The binder covers a surface on a HipA-like kinase domain-containing protein from Gammaproteobacteria. There, helices present leucine, methionine, phenylalanine and isoleucine side chains beside an exposed glycine, with polar and charged residues around the rim.

Target sequence: MSDIVQILSFDKYIAPLEHTSDGRMAATHLASVKWIDNKAGRFYVKVYPKCHPRGLINEITGYLVAHASGIPQPKKVAVIQIPKEAIENNFEGDFECSGDYYWGWASEESGTTPNTYLKMENMVAFNQCIELLKKWKSFPNMLAFDDWVANQDRNTGNITIKGYNDFYVIDHGNVPVSEKWAKEHLVVESVYENKLLDGLYQGNNYPLPLSASLIESSKEHPEAFRKAHRELIKWCNALLDEESSSHLQHFLEARAHLSVSRIKDKTRLLVA

Starting minibinder, 77 residues: ERVKTDDGDRSVSRAFLIFQLEWLLQSGLLDEEDRAEFRALLEALEAGEPVPPSSELIRKIKRKFRRFFGFPDDDDD

Predicted complex (target, then binder):
């Protein structure tokens, strides 16, 4: 059984290509990385500063759970050793170095975001892109996933487009809850913000087909957790203390079993 | 065409400002006070009335718009 998240040693990091971070959550740059098949590719590589201690485990957690939920994502992702010089010469911040390298997250480049049109003030193209997003077959699955894992930062900047209408979910640095969660922040029965869902629809007035699709998707969450858990627990044991690891796993499992009732309450489909 | 603020400190595209207001007003992210204020500005702009908004209001609209779409916060100039 092959692992979904790969581990790449420092010899797989070939060269930086571009710097794209504005330094808020992670030092991010585009790099040439050699994959496990020995072919070079273009990857966004991230190192989280000490003030965001959950960044790496969050990226792994979000990726594994979204993958188990069938949500399209960049196919090649890894935890990677990044040469010290690639970070220290180009980014300011307090990063924890491990010998001659930093541990980071690598995600294969998967297109551009709808926000490219906003930066160009191309309002027509942006609106067209959003209408395509609302029709994307995985759109309800993504939104239900965000509710399940308490992703409070879903926005058009962490969705990419490749070609005409191929959408991909990226950037799980805030999954679950926040980039800085402690065990006490993982409250199973809490209702967390769903920024994109709330932002696209005023007053929780969702189209009936969307409400139905959200509920159908949420029925799959217990099985998705079961599929993700075996690989997820390896990373939890490696990156988290025992208590935080236990709370994270419990949070995701218990919330998976409550997703249908939580979504029904939010959409008011069977209550109204 | 451009809309100047009441203090003359900023000038913003009328078309883009209308676009930002439309997005924010359709969202579920505004409290009642902001919704009323933003709607009043949108209606005035659509009616073609020369209402110079405050720089504070323009900054608020920009901040909420950027936060909703995941742009990093910028210092207002």
């Amino acid at each position: 059984m092959s692992d979904i998240v790969q581990i790449l040693s420092f010899d797989k990091y070939i060269a930086p290509l571009e710097h794209t971070s504005d330094g808020r959550m992670a030092a991010t740059h585009l790099a040439s990385v050699k994959w496990i098949d020995n072919k070079a590719g273009r990857f966004y590589v991230k190192v989280y500063p000490k003030c965001h201690p959950r960044g790496l485990i969050n990226e792994i957690t979000g990726y594994l759970v979204a993958h188990a939920s069938g949500i399209p994502q960049p196919k090649k992702v890894a935890v990677i050793q990044i040469p010290k010089e690639a970070i220290e010469n180009n980014f300011e911040g307090d990063f924890e170095c491990s010998g001659d390298y930093y541990w980071g997250w690598a995600s294969e480049e998967s297109g551009t975001t709808p926000n490219t049109y906003l930066k160009m003030e191309n309002m027509v193209a942006f609106n067209q892109c959003i209408e395509l997003l609302k029709k994307w077959k995985s759109f309800p699955n993504m939104l239900a996933f965000d509710d399940w894992v308490a992703n409070q930062d879903r926005n058009t900047g962490n969705i990419t487009i490749k070609g005409y209408n191929d959408f991909y979910v990226i950037d799980h640095g805030n999954v679950p809850v926040s980039e800085k969660w402690a065990k006490e922040h993982l409250v199973v029965e809490s209702v967390y913000e769903n920024k994109l869902l709330d932002g696209l629809y005023q007053g929780n007035n969702y189209p009936l087909p969307l409400s139905a699709s959200l509920i159908e998707s949420s029925k799959e969450h217990p099985e998705a957790f079961r599929k993700a858990h075996r690989e997820l627990i390896k990373w939890c044991n490696a990156l988290l203390d025992e208590e935080s690891s236990s709370h994270l796993q419990h949070f995701l499992e218990a919330r998976a079993h409550l997703s249908v009732s939580r979504i029904k309450d939010k959409t008011r489909l069977l209550v109204a | 065409e451009r809309v100047k603020t009441d203090d003359g400190d900023r000038s913003v595209s009328r078309a883009f400002l209308i676009f930002q207001l439309e997005w924010l007003l359709q969202s579920g992210l505004l409290d009642e006070e902001d919704r009323a204020e933003f709607r009043a500005l949108l209606e005035a702009l659509e009616a073609g009335e020369p209402v110079p908004p405050s720089s504070e209001l323009i900054r608020k609209i920009k901040r909420k718009f950027r936060r909703f779409f995941g742009f990093p916060d910028d210092d207002d100039d």

Every structure and every effect on binding described here comes from computation, and none from an experiment.

At the start, the binder's first helix lays Phe16, Phe19 and Trp23 across the patch around target Met123 and Phe126. The loop after it meets target Asp198 and Gly199, while binder Phe65, Phe68, Phe69 and Phe71, in and just beyond the third helix, stretch from target Leu118 to Gly199.

What happens with W23Y and D73P together? Binder Trp23 rests on target Phe126, Ile130 and Leu200 and hydrogen-bonds to Asn127, while Asp73, in the binder's tail, grazes target Arg24.

Prediction: The variant is expected to be a stronger binder, and both substitutions are kept. Tyr23, also an aromatic with a polar group, retains Phe126 and the Asn127 bond, and Pro73 still grazes Arg24. Binder Gly28 gains a backbone hydrogen bond with target Tyr201, while binder Arg35 leaves target Gln202. Neither substitution can be credited alone.

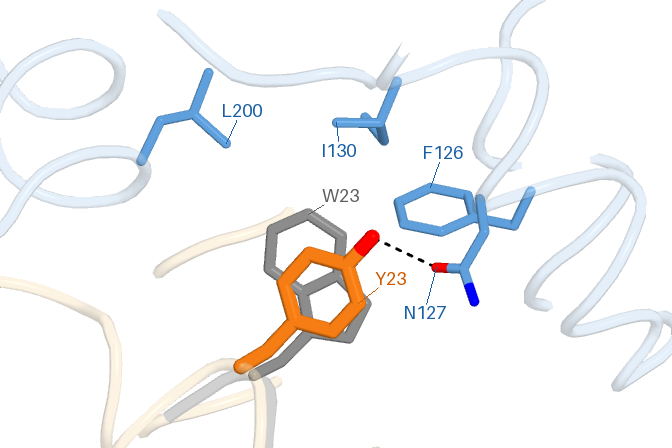
W23Y beside target Phe126, Asn127, Ile130 and Leu200, with the old side chain gray, the new one orange and target residues blue. Here and below, any dashes link polar atoms that lie close in one sampled model; the description keeps to bonds found in a majority of the models.

What does F19G do? Binder Phe19, in the first helix, lies against target Leu118, Met123 and Phe126.

Prediction: Predicted affinity falls sharply, and Phe19 stays. The variant cannot be placed reliably on the target. Glycine removes the ring and tends to loosen helices, and this design apparently cannot compensate.

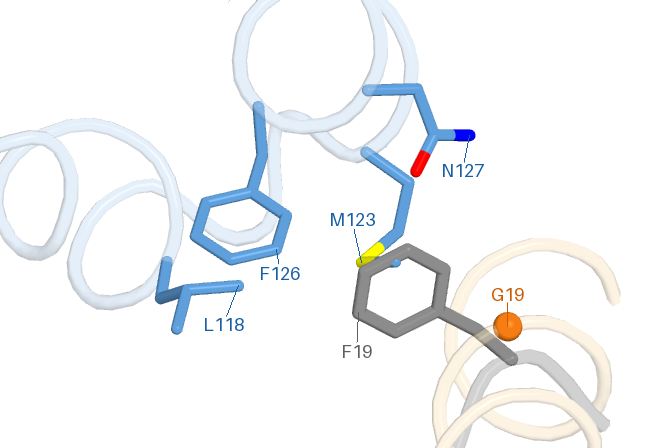
F19G with target Leu118, Met123, Phe126 and Asn127.

How do A15V, F69Q and F71Q fare? Ala15, in the binder's first helix, brushes target Met123. Binder Phe69 contacts target Leu118, Phe126 and Thr156, its backbone bonding to Asn115, and binder Phe71 meets target Asn115, Leu118 and Lys119.

Prediction: This step is predicted to be very damaging and is discarded. No dependable bound structure emerges. Trading two rings for polar amides probably strips away hydrophobic packing, though the individual effects cannot be separated.

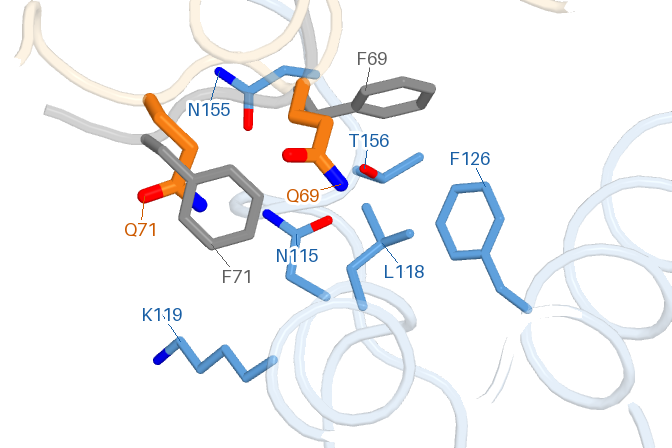
F69Q and F71Q, laid onto the earlier design's pose, near target Asn115, Leu118, Lys119, Phe126 and Thr156.

What about F19S with L25M? Binder Phe19 covers target Leu118, Met123 and Phe126, whereas Leu25, further along the same helix, only skims target Gln202.

Prediction: A much weaker binder is expected, so neither is kept. The binding geometry is uncertain. The resemblance to F19G suggests that losing the ring is costly in this setting, but L25M may contribute.

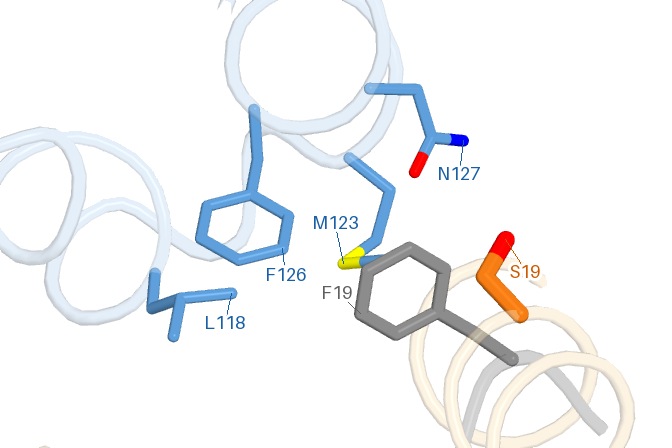
F19S with target Leu118, Met123, Phe126 and Asn127.

What comes of adding a hydroxyl through F68Y? Phe68, in the binder's third helix, now sits against target Leu196, Gly199 and Leu200.

Prediction: Predicted affinity falls, and the substitution is dropped. Tyr68 keeps Gly199 but loses both leucines. A polar hydroxyl may be a poor match for this largely nonpolar spot.

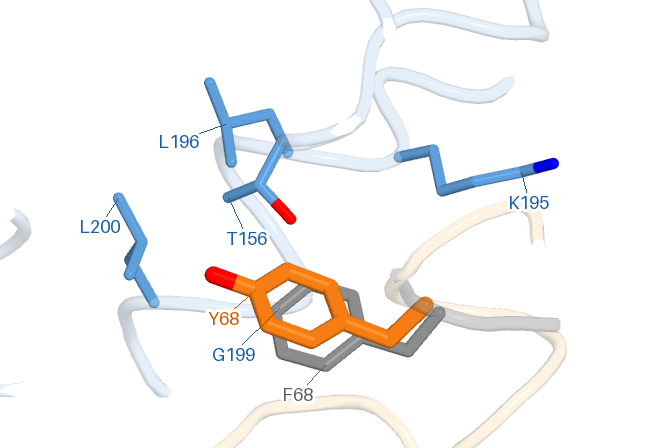
F68Y among target Thr156, Lys195, Leu196, Gly199 and Leu200.

And F68I, which replaces the same ring on target Leu196, Gly199 and Leu200 with a branched aliphatic side chain?

Prediction: Predicted affinity rises greatly, and Ile68 joins the best design so far. Like tyrosine, it keeps only Gly199, so its own contacts do not explain the difference. Its neighbor Phe69, however, leaves target Leu118, reaches Leu200 and gains a backbone hydrogen bond to Thr156, while binder Tyr23 picks up target Ile130. The smaller side chain may let the surrounding rings settle better.

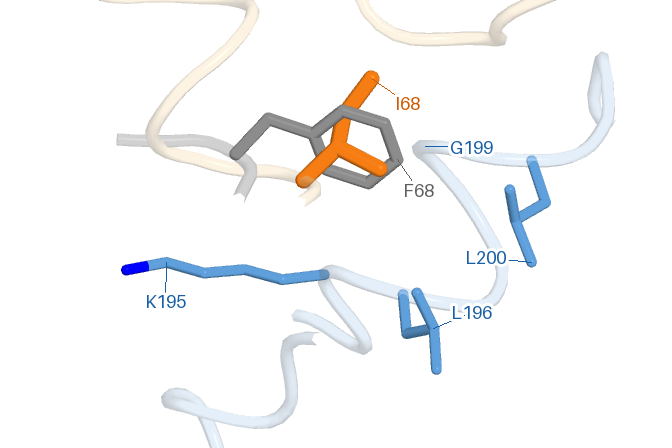
F68I among target Lys195, Leu196, Gly199 and Leu200.

Does E32A matter? Glu32, in the binder's second helix, has no lasting contact with the target.

Prediction: It is predicted to be tolerated, with essentially no change, and is not carried forward. Ala32 also stays clear of the target, which probably explains the indifference.

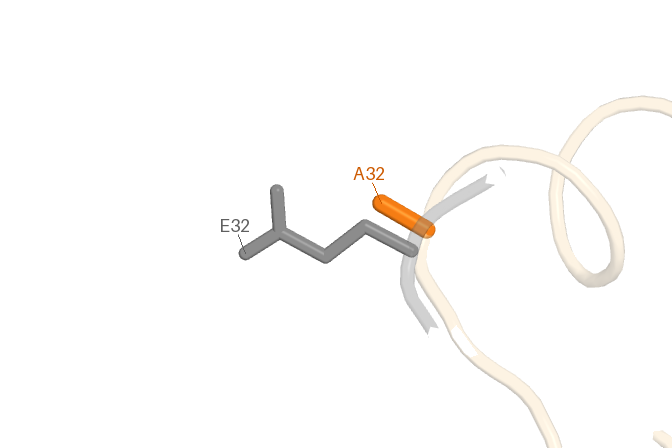
E32A, with no target residue near enough to draw.

What do two prolines, S13P and F71P, bring? Ser13, in the binder's second strand, has no steady partner on the target, while binder Phe71 leans on target Leu118 and Lys119.

Prediction: The pair is expected to make a weaker binder and is set aside. Pro13 finds no partner either, and Pro71 exchanges the ring's packing for a backbone hydrogen bond to target Asn115. Proline lacks an amide hydrogen and may disturb the strand, but either substitution could be responsible.

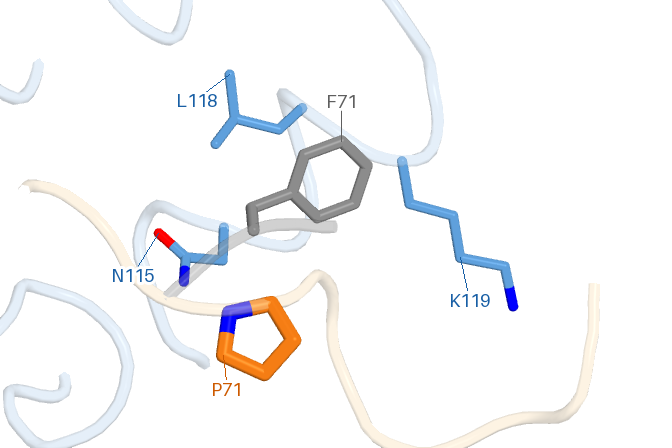
F71P near target Asn115, Leu118 and Lys119.

How does the design respond to F16I and S27F? Binder Phe16 touches target Met123, and Ser27, in the loop after the binder's first helix, lies on target Gly199.

Prediction: Predicted affinity falls steeply, and both are rejected. No convincing complex is modelled. A bulky ring might crowd the loop's approach to Gly199, and isoleucine might fit Met123 poorly.

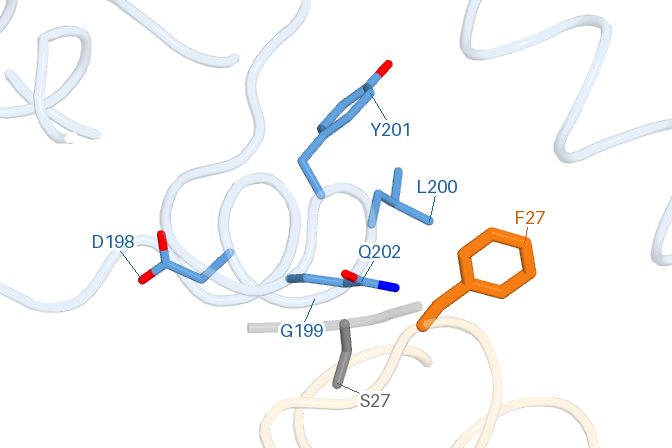
S27F beside target Asp198, Gly199, Leu200, Tyr201 and Gln202.

What does F16V do alone, replacing the binder ring that touches target Met123?

Prediction: It is predicted to be severely damaging, so Phe16 remains. The variant has no well-defined placement. Valine is short and branched near the backbone, so it probably both reaches less far and suits the helix less well.

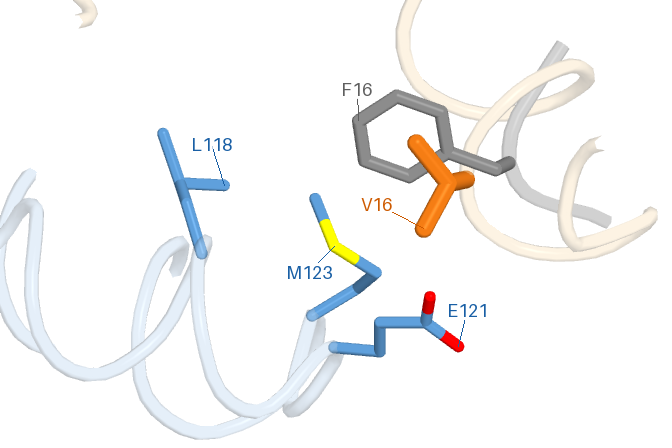
F16V with target Leu118, Glu121 and Met123.

What happens when F19G, Q26N and F71P come together? Binder Phe19 now contacts target Leu118, Met123, Phe126 and Asn127. Gln26, ending the binder's first helix, grazes target Leu200, Tyr201 and Gln202, and binder Phe71 rests on target Leu118 and Lys119.

Prediction: The combination is predicted to be advantageous, and all three are carried forward. Gly19 hardly reaches Met123, Asn26 makes a backbone-to-backbone hydrogen bond with Gln202, and Pro71's backbone bonds to target Asn115. Binder Phe16 spreads onto Leu118, while target Glu121 gains a salt bridge with binder Arg2 and a backbone hydrogen bond with binder Ser13.

F19G alone, and F71P with S13P, lowered predicted affinity earlier. Perhaps removing both rings, with Ile68 and Asn26 present, allows a different fit, but no variant isolates the cause.

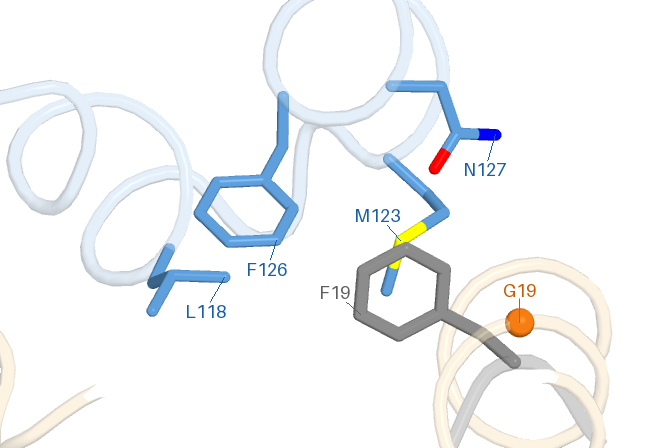
F19G with target Leu118, Met123, Phe126 and Asn127.

What is the effect of L29R with D76A? Leu29, in a binder loop, lies against target Asp198 and Gly199, and Asp76, in the binder's tail, makes no regular contact.

Prediction: This variant is expected to be a weaker binder and is not adopted. Arg29 stays against Asp198 and hydrogen-bonds to the target backbone there and at Tyr201, while Ala76 remains free. Binder Phe65 and Gly70 gain contacts with target Met123 and Asn115, respectively, but binder Tyr23 loses its hold on target Phe126 and Asn127. That loss may outweigh the new bonds.

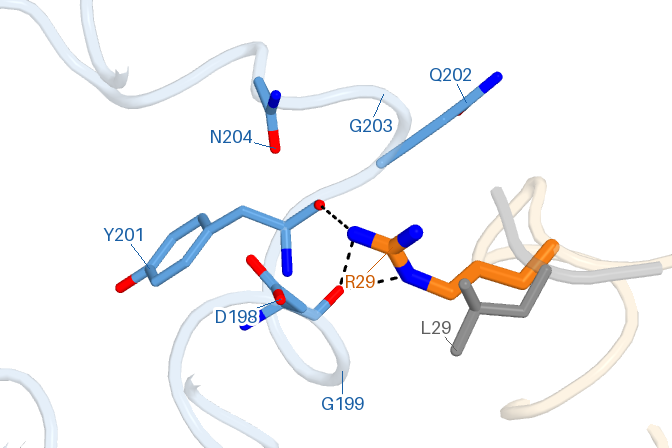
L29R, with the old binder laid onto the new pose, near target Asp198, Gly199, Tyr201 and Gln202.

How does F16N fare, now that binder Phe16 spans target Leu118, Glu121 and Met123?

Prediction: Predicted affinity falls, and Phe16 is retained. Asn16 keeps Glu121 and Met123 but misses Leu118. Binder Ser13 also loses its bond to Glu121, and binder Tyr23 its contact with Met123. As with valine, a smaller side chain seems unable to replace the ring's broad nonpolar face.

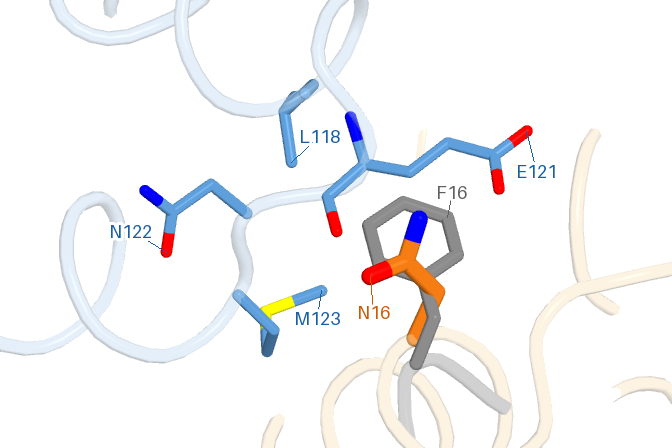
F16N with target Leu118, Glu121, Asn122 and Met123.

What does R2K change? Arg2, in the binder's first strand, forms a salt bridge with target Glu121.

Prediction: Predicted affinity holds about level, and Arg2 stays. Lys2 only brushes Glu121, and binder Ser13 and Phe69 lose contacts with target Glu121 and Ile130, respectively. A new salt bridge between binder Asp75 and target Lys119 may offset this.

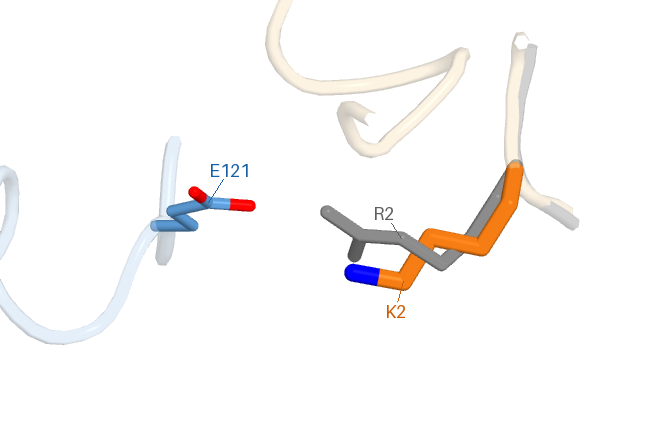
R2K beside target Glu121.

What follows from G19M? Binder Gly19 makes only glancing contact with target Met123.

Prediction: The substitution is predicted to be damaging, so glycine is kept. Met19 settles on target Met123 and Phe126, and binder Ala15 and Ile68 gain contacts too. Yet binder Arg2, Ser13 and Phe16 all lose their grip on target Glu121, suggesting that bulk here competes with the arrangement this design now uses.

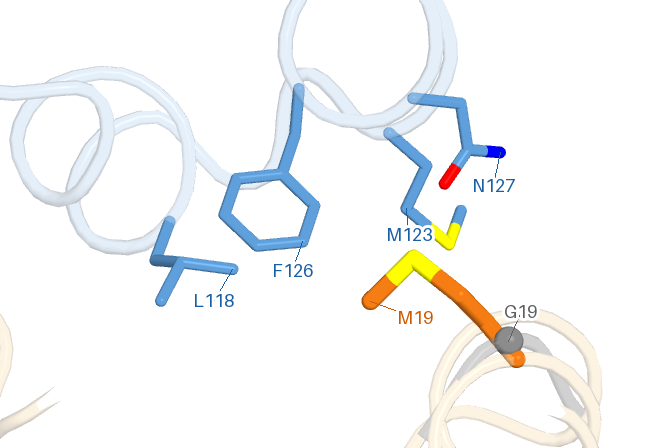
G19M with target Leu118, Met123, Phe126 and Asn127.

Does R39Q make a difference? Arg39, in the binder's second helix, has no persistent contact with the target.

Prediction: The variant is expected to bind about as well, and the best design so far is unchanged. Gln39 likewise stays off the interface, the likely reason that losing the charge matters little.

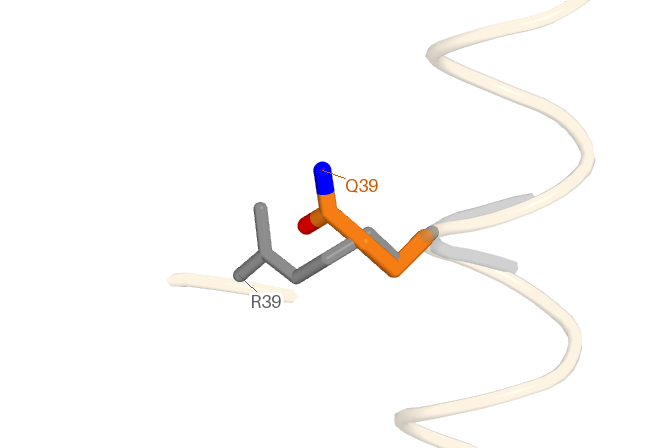
R39Q, with no target residue near enough to draw.

The overall best design carries F19G, W23Y, Q26N, F68I, F71P and D73P. It is expected to be a much stronger binder than the starting design, and its interface is modelled with confidence.

Final sequence: ERVKTDDGDRSVSRAFLIGQLEYLLNSGLLDEEDRAEFRALLEALEAGEPVPPSSELIRKIKRKFRRIFGPPPDDDD

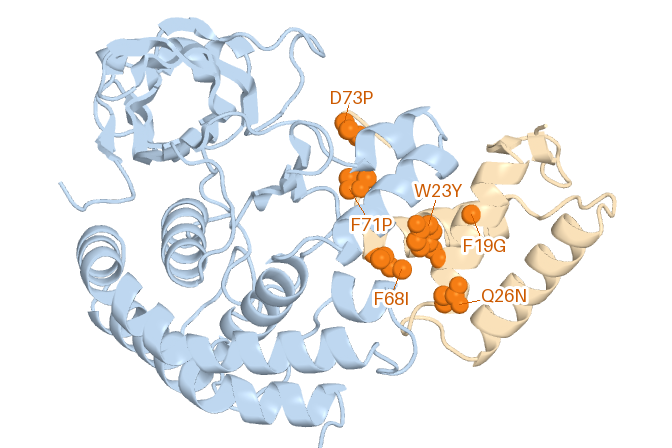
The whole final complex, with the target pale blue, the binder pale orange and side chains that differ from the start as orange spheres.

The predictions favor aromatic binder residues over the target's hydrophobic patch: Phe16 on Leu118 and Met123, Tyr23 on Phe126 and Ile130 with a hydrogen bond to Asn127, and Phe69 reaching across to Leu196 and Leu200. Binder Phe65 joins them, though it was never varied. At position 68, facing target Gly199, compact isoleucine is preferred to either ring tried.

Around that core, the favored design bonds the backbone of binder residues 26 and 28 to target Asp198, Tyr201 and Gln202, and that of residues 69 and 71 to target Asn115. Binder Arg2, Arg67 and Asp74 pair with target Glu121, Glu193 and Lys119, respectively.

The predictions argue against shrinking binder Phe16 and, less certainly because these came with other substitutions, against glutamines at 69 and 71, proline at 13, phenylalanine at 27 and arginine at 29. Position 19 depends on its company: phenylalanine is favored over glycine in the early design, but glycine over methionine once Asn26, Ile68 and Pro71 are in place.